# A minibinder for a Microbacteriaceae histidine phosphatase family protein

Our target was a histidine phosphatase family protein from Microbacteriaceae, and the sequence shown may be just one domain of it. The site combined a stretch of loop, offering small nonpolar side chains and exposed backbone, with nearby helices and several charged residues. Nobody measured binding here; every structure and every effect came from structure prediction.

The target sequence: MSQQENGQQLYLVRHGQTAFNAEGRLRGLANPPLDETGRAEAAALGQYLQNKGVVAAFSSPLTRAVTTAQAIADAAGVDSYADDRFNDRDYGPWTGHIKADVIAEFGSVDAAPGVEPVSQVMARARPALDAVLDQYPEGAVVVVTHDAVIRPLLTELDPEVGPVAAPTGSVNELLRLDGAWRIQVVDLVPSTMTG

The starting design, a helical minibinder of 82 residues: SRRRFSQETLEELYRYARRDYRRIKRSLDEDEAREARDVYADLLERVKTLDEFAAFIERLRDRSPALVRYFERLYRRMRRLQ

Folding the sequences together gives this model.
């Protein structure tokens, strides 16, 4: 498709890798920093997004998301802001546990006692997407958040999107036009480049 | 194999997985379709090598045995691409 002239672009990004991600552990409100791979992913995101007309970056308040958003903001020459509405899903007592073990015990993460319901995540994150675009009517906005936020957001915006991988360091490209959202790109992982 | 999939190979995995999910969900109820979607999403997020794919399938035998045959077929496709 040619250039978008009338819509507002939003880049929905999953933070770079942490040690918990590498080990398949639930993160939630635990605050591990980016590991070496995660820092490389954040740099690649910056390289990819710097010339996309980004005017502001927003992130979950967690360090892994803040650091990723800062790398993007630095590359694009803009400011970044933490926003609690994009925070991770709270896994309660299962924070730091291996995801596969929790699923084996309870059948799903959703069924594990004490985990924040997805409906609560959506109640804060879904309106926040509109709010950040409303604040910046010209240019593109980046939002750096978590797989537990990205997956239900994309499914709500387009129930036919199917499985969303949301790998660390990935970008989903969204367009809002006349109040309607469209998903243009899902699960794009920027490559490391020498330029 | 421990060799990481190329970006092109990963894109094929995403395409096949999404196509397979769309076919399968027609025979599933709402809860089963949601679980299948989540299992496919986890595969796509976690699996970067054939060895990781095989390990994923072994865990799947306990959780969602009905899905195993679809994932084994997908695994065989990915092996041929390597």
């Amino acid at each position: 498709m040619s250039q978008q002239e009338n819509g507002q672009q939003l880049y929905l990004v999953r933070h770079g890798q942490t040690a918990f991600n590498a080990e398949g552990r639930l993160r939630g409100l635990a605050n591990p920093p980016l590991d070496e791979t995660g820092r490389a992913e954040a740099a690649a995101l910056g390289q990819y997004l710097q010339n996309k007309g980004v005017v502001a970056a927003f992130s979950s308040p967690l360090t892994r998301a803040v650091t990723t958003a800062q790398a993007i903001a630095d590359a694009a020459g803009v400011d970044s802001y933490a926003d609690d509405r994009f925070n991770d899903r709270d896994y309660g007592p299962w924070t730091g546990h291996i995801k596969a073990d929790v699923i084996a015990e309870f059948g799903s993460v959703d069924a594990a006692p004490g985990v924040e319901p997805v409906s609560q995540v959506m109640a804060r994150a879904r309106p926040a997407l509109d709010a950040v675009l409303d604040q910046y009517p010209e240019g593109a906005v980046v939002v750096v958040t978590h797989d537990a936020v990205i997956r239900p957001l994309l499914t709500e915006l387009d129930p036919e999107v199917g499985p969303v991988a949301a790998p660390t360091g990935s970008v989903n490209e969204l367009l809002r036009l006349d109040g309607a959202w469209r998903i243009q790109v899902v699960d794009l992982v920027p490559s490391t480049m020498t330029g | 194999s421990r060799r990481r999939f190329s970006q092109e190979t990963l894109e094929e995995l995403y395409r096949y997985a999404r196509r397979d999910y769309r076919r399968i969900k027609r025979s599933l109820d709402e809860d089963e379709a949601r679980e299948a979607r989540d299992v496919y999403a986890d595969l796509l997020e976690r699996v970067k090598t054939l060895d990781e794919f095989a390990a994923f399938i072994e865990r799947l035998r306990d959780r969602s045995p009905a899905l195993v045959r679809y994932f084994e077929r997908l695994y065989r496709r990915m092996r041929r691409l390597q």

At the start, the binder's Y21, R37, Y40 and A41 gathered around the target's P163, while its Y14, L44 and E45 rested on the target's A165. Salt bridges joined binder R18 to target D187, binder K25 to target E160, binder D42 to target K99 and R151, and binder E45 to target R14.

A script chose the swaps, always in the binder. Each candidate was made from the best design so far, which we'll call the parent, and was compared with it.

## Helix 2, facing the target's loop and basic residues

We began with L44F, in helix 2, and computed binding went down sharply. The leucine had packed against the target's A165, and the phenylalanine spread across P163, V164 and A165. Meanwhile, though, the binder's A41 came away from the target's R151 and P163, and its Y14 left the target's D187. In these surroundings, the ring seems to have won its contacts at its neighbors' expense. The parent kept its leucine.

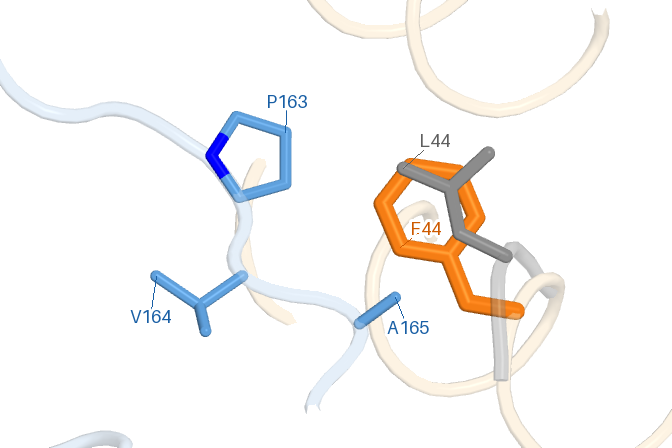
L44F beside the target's P163, V164 and A165, with the old side chain in gray, the new one in orange and target residues in blue. The close-ups each come from a single predicted structure, whose polar contacts are dashed; only those that persist from model to model count as bonds in the text.

L44D, at the same position, was a far poorer predicted binder. Where leucine had met the target's A165, we now had no reliable placement of the binder at all. A carboxylate gives up water reluctantly, and a small nonpolar patch probably offered little in return.

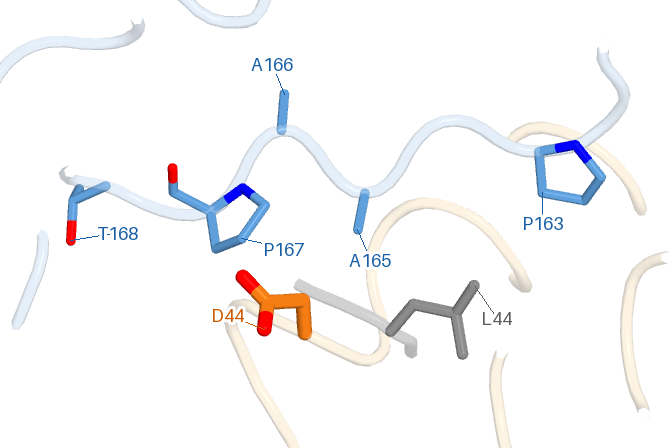
L44D laid onto the parent's pose, near the target's P163, A165 and P167.

Two residues back along the helix came D42R, which the calculation strongly disfavored. The aspartate had formed salt bridges with the target's K99 and R151, whereas the arginine held on to nothing. The binder also lost the bridge from E45 to the target's R14, along with packing from A41 on target R151 and from R63 on target I103. Facing positive charges with another positive charge was the likely problem.

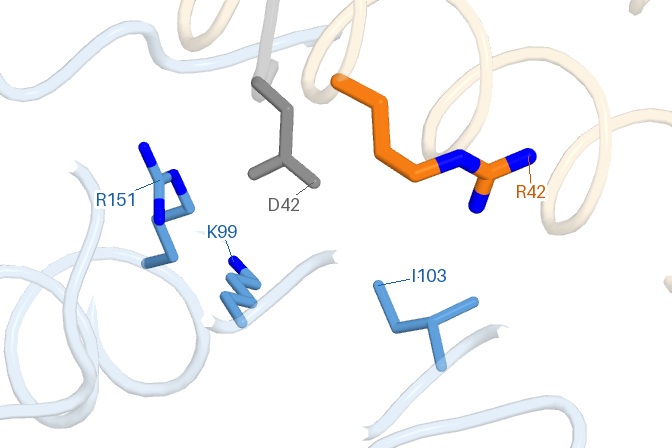
D42R with the target's K99, I103 and R151.

## Helix 1 and helix 2 along the target's loop

R18K, in helix 1, was superior by the score. The arginine had made a hydrogen bond to the backbone of the target's P163 and a salt bridge with its D187. Lysine preserved the charge and the hydrogen bond but dropped the bridge, and the binder's L44 slipped off the target's A165. These contacts don't explain the gain. K18 was carried forward in the new parent.

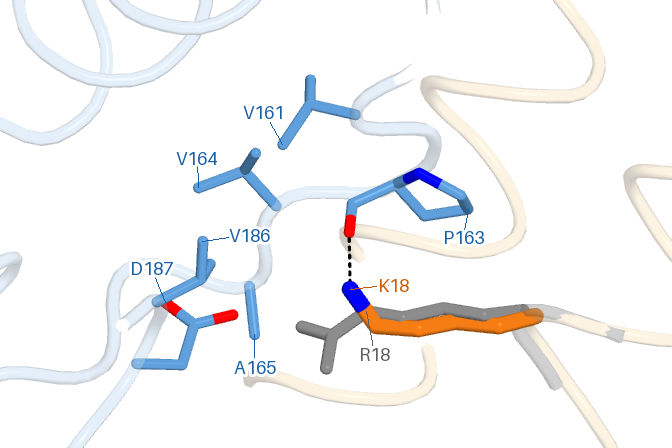
R18K near the target's P163, V164 and D187.

Next came A41T/L44F/R46E, all in helix 2, and computed binding went up. The alanine had packed on the target's P163; threonine lay against R151 and hydrogen-bonded to the backbone of V164. The leucine had only grazed the target's P163 and A165, while phenylalanine covered both, plus V164. And where the arginine had brushed the target's N21, E23 and G24, glutamate packed on I103.

The pose shifted as well. The binder's R4 reached the target's A22, and its K18 formed a bridge to the target's D187. Among the losses were the bridges from binder K25 to target E160 and from binder D42 to target K99.

Remember that L44F had done badly alone in the starting design. Perhaps the shifted pose accommodated the ring better, but we can't credit any one swap. All three joined K18 in the parent.

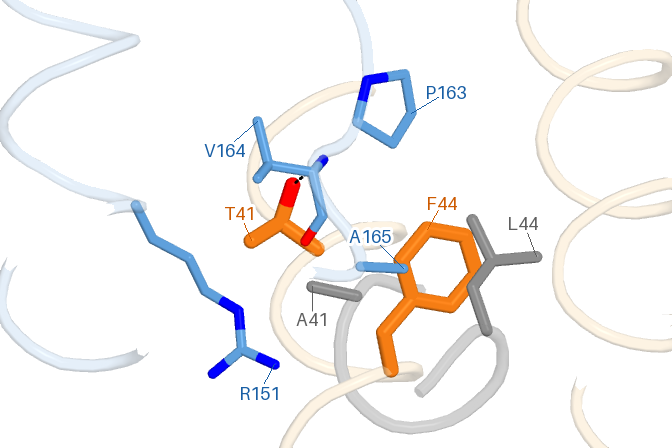
A41T/L44F against the target's R151, P163, V164 and A165.

## Positions on helices 1 and 4

With Y16Q, in helix 1, computed binding stayed about level. Neither tyrosine nor glutamine had a lasting contact with the target, so trading an aromatic ring for an amide probably mattered little to the interface. The parent stood.

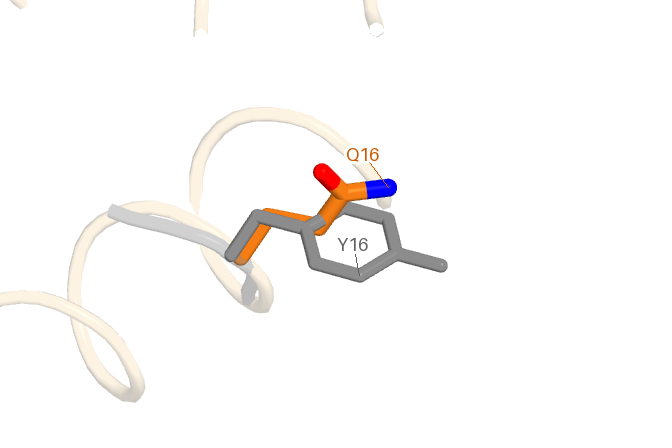
Y16Q, with no target residue close enough to draw.

Y70H, in helix 4, was neither favored nor disfavored. The tyrosine had not engaged the target, and the smaller, more polar histidine ring didn't either. We stayed with Y70.

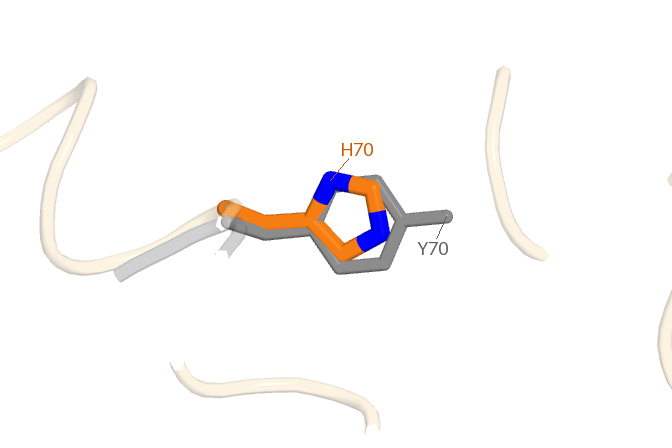
Y70H, with no target residue near enough to show.

## The N-terminal loop and the target's acidic edge

The candidate R4Y/Y14L/R34F was far inferior by the score. In the binder's N-terminal loop, R4 had packed on the target's A22 and hydrogen-bonded to its backbone. Tyrosine stretched across A22, E23 and G24, bonding to the backbone of E23 instead. In helix 1, leucine touched the target's A165 just as Y14 had. In helix 2, R34 had paired with the target's E160, whereas phenylalanine leaned on P159, and the binder's R37 lost its packing on target V161.

Removing a positive charge beside an acidic stretch of loop is a plausible cause, although the swaps weren't separated. Notice that the tyrosine's broader contact did not rescue the candidate.

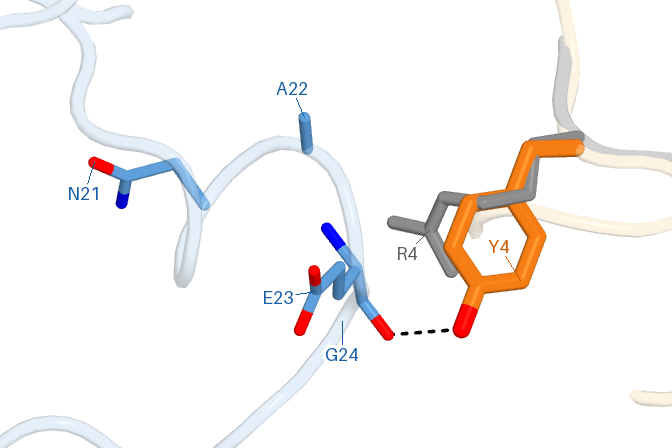
R4Y beside the target's N21, A22, E23 and G24.

For R37E/E46R/E52N, spanning helices 2 and 3, computed binding fell steeply. In the parent, R37 had lain along the target's T155, V161, G162 and P163, hydrogen-bonding to the backbone of P159 and V161. The binder's E46 had packed on target I103, and its E52 on target A100. The candidate had no trustworthy pose, so we can't read its new contacts.

Glutamate cannot donate hydrogen bonds to backbone carbonyls as arginine does, and it would have brought negative charge near the target's D158 and E160. That makes R37E a suspect, though either companion could have contributed.

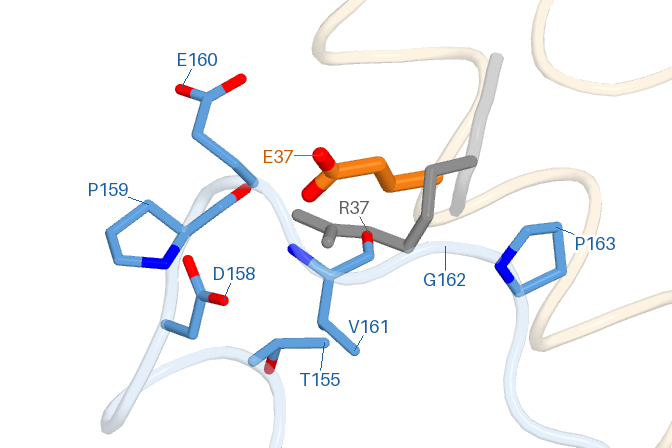
R37E laid onto the parent's pose, beside the target's T155 and its loop from D158 to P163.

## Helices 2 to 4 and the target's helical flank

The calculation heavily disfavored R34L/E46D/R59H. The parent's R34 had bridged to the target's E160, while E46 and, from helix 3, R59 had both rested on the target's I103. Again, the prediction could not place the binder with confidence. Leucine cannot form a salt bridge, and aspartate and histidine have less reach than the residues they replaced, so both ends of the interface may have suffered.

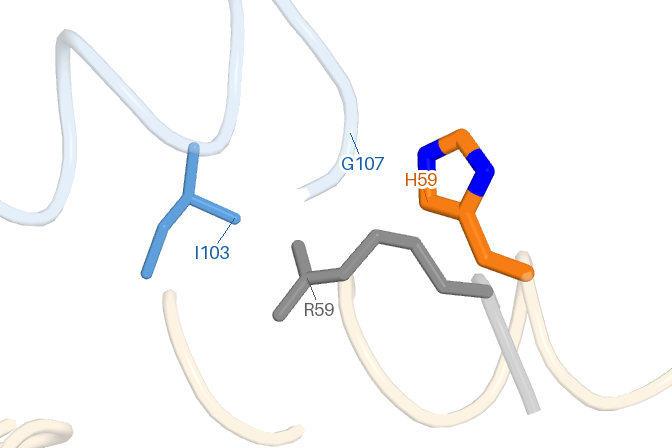
R59H laid onto the parent's pose, near the target's I103 and G107.

R73E, in helix 4, came out roughly even with the parent by the score. Neither side chain made steady contact with the target, which presumably explains why even a charge reversal passed quietly. It was not carried forward.

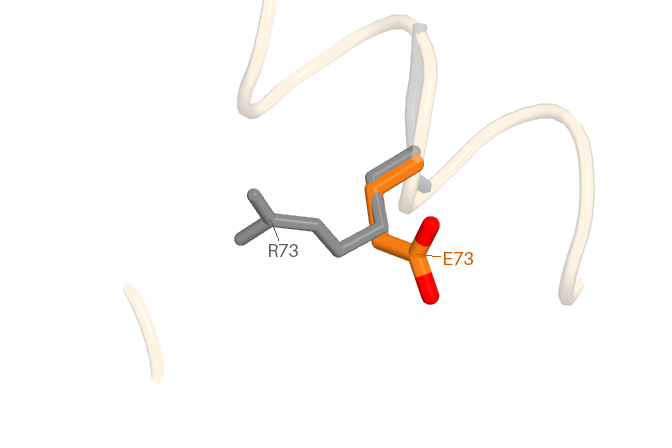
R73E, with no target residue within drawing range.

Back in helix 2, D38E/T41A/E46R made a much poorer predicted binder. D38 had held no lasting contact, but T41 had packed on the target's R151 and bonded to its V164 backbone, and E46 had touched its I103. No dependable pose emerged.

This candidate restored the original A41 and R46 while keeping F44, rather like our lone L44F swap. That suggests the ring needed T41, E46 or both, although D38E clouds the comparison.

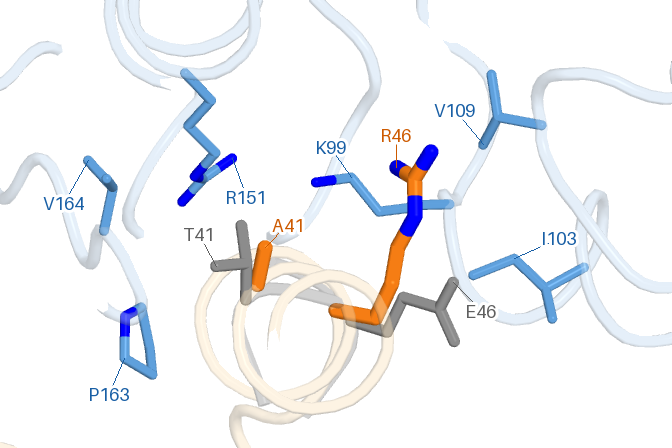
T41A/E46R laid onto the parent's pose, with the target's K99, I103, R151 and V164.

E52G, in helix 3, sent computed binding down a long way. The glutamate had packed against the target's A100, and glycine offered no replacement. Farther off, the binder's R37 lost its packing on target T155 and V161, and T41 lost its hydrogen bond to target V164. Glycine tends to destabilize helices, so either the missing side chain or a looser helix might have unsettled the fit.

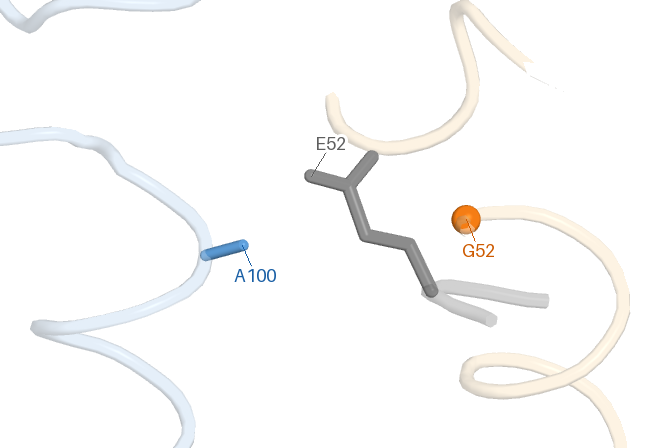
E52G next to the target's A100.

## The center of the interface and the N-terminal loop

At the center of helix 2, T41W was far inferior by the score. Tryptophan still packed on the target's R151 and also met P163, but threonine's hydrogen bond to the V164 backbone was gone. The pose shifted, pulling the binder's R4 off the target's A22. The binder's K25 regained its bridge to target E160, without making up the difference. Since alanine and threonine had both been accommodated here, the indole was probably too bulky.

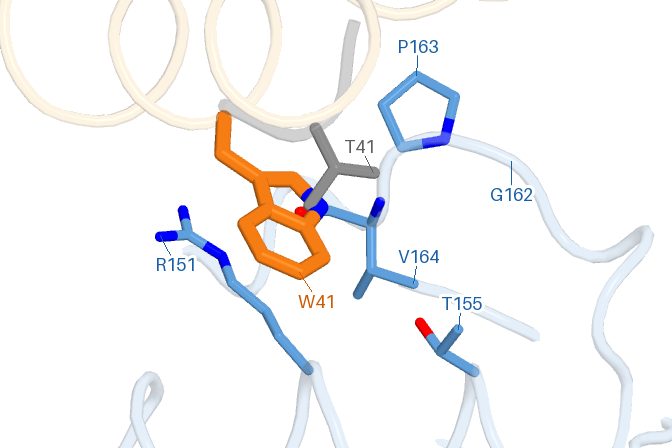
T41W among the target's R151, T155, P163 and V164.

S6T, in the N-terminal loop, left computed binding essentially unchanged. Serine had no steady partner on the target, and threonine, with its extra methyl group, found none. The parent kept S6.

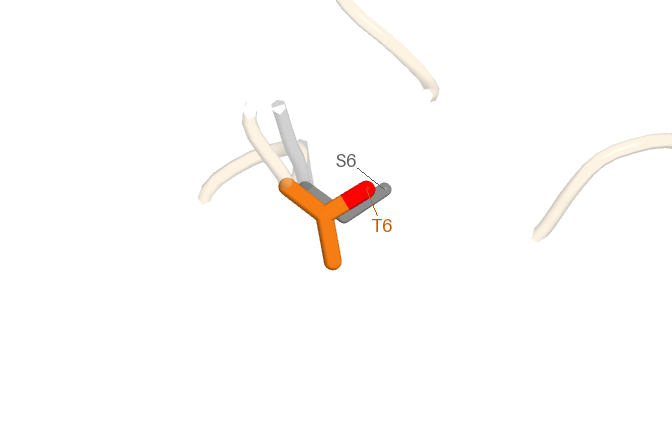
S6T, with no target residue close enough to appear.

## What this target wants from a binder

The best design carried R18K/A41T/L44F/R46E. It was a better predicted binder than the start, and its interface was modelled with confidence.

Its sequence: SRRRFSQETLEELYRYAKRDYRRIKRSLDEDEAREARDVYTDLFEEVKTLDEFAAFIERLRDRSPALVRYFERLYRRMRRLQ

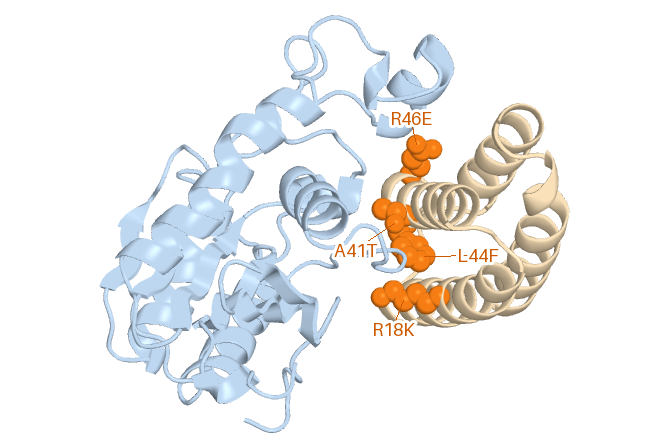
The whole final complex, with the target in pale blue, the binder in pale orange and the side chains that differ from the start as orange spheres.

So what did the predictions favor? Helix 2 carried the core of the interface, along the target's loop from P159 to A165. The favored design had a long hydrogen-bond donor at binder position 37, a small hydroxyl-bearing side chain at 41, and aromatic rings at 14, 21, 40 and 44. Phenylalanine at 44 was favored only in the company of T41 and E46.

Around that core, the predictions favored complementary charge: binder K18 toward target D187, binder R34 toward target E160, and acidic residues at binder positions 42 and 45, on the side facing target K99 and R151. Long side chains at binder positions 46, 52 and 59 reached the target's A100 and I103. The evidence for 34, 37, 46 and 59 came only from combined swaps, while 21, 40 and 45 were never varied.

The calculations argued against arginine at binder position 42, aspartate at 44, tryptophan at 41 and glycine at 52. The swaps at 6, 16, 70 and 73, which had no steady contact with the target, made little predicted difference.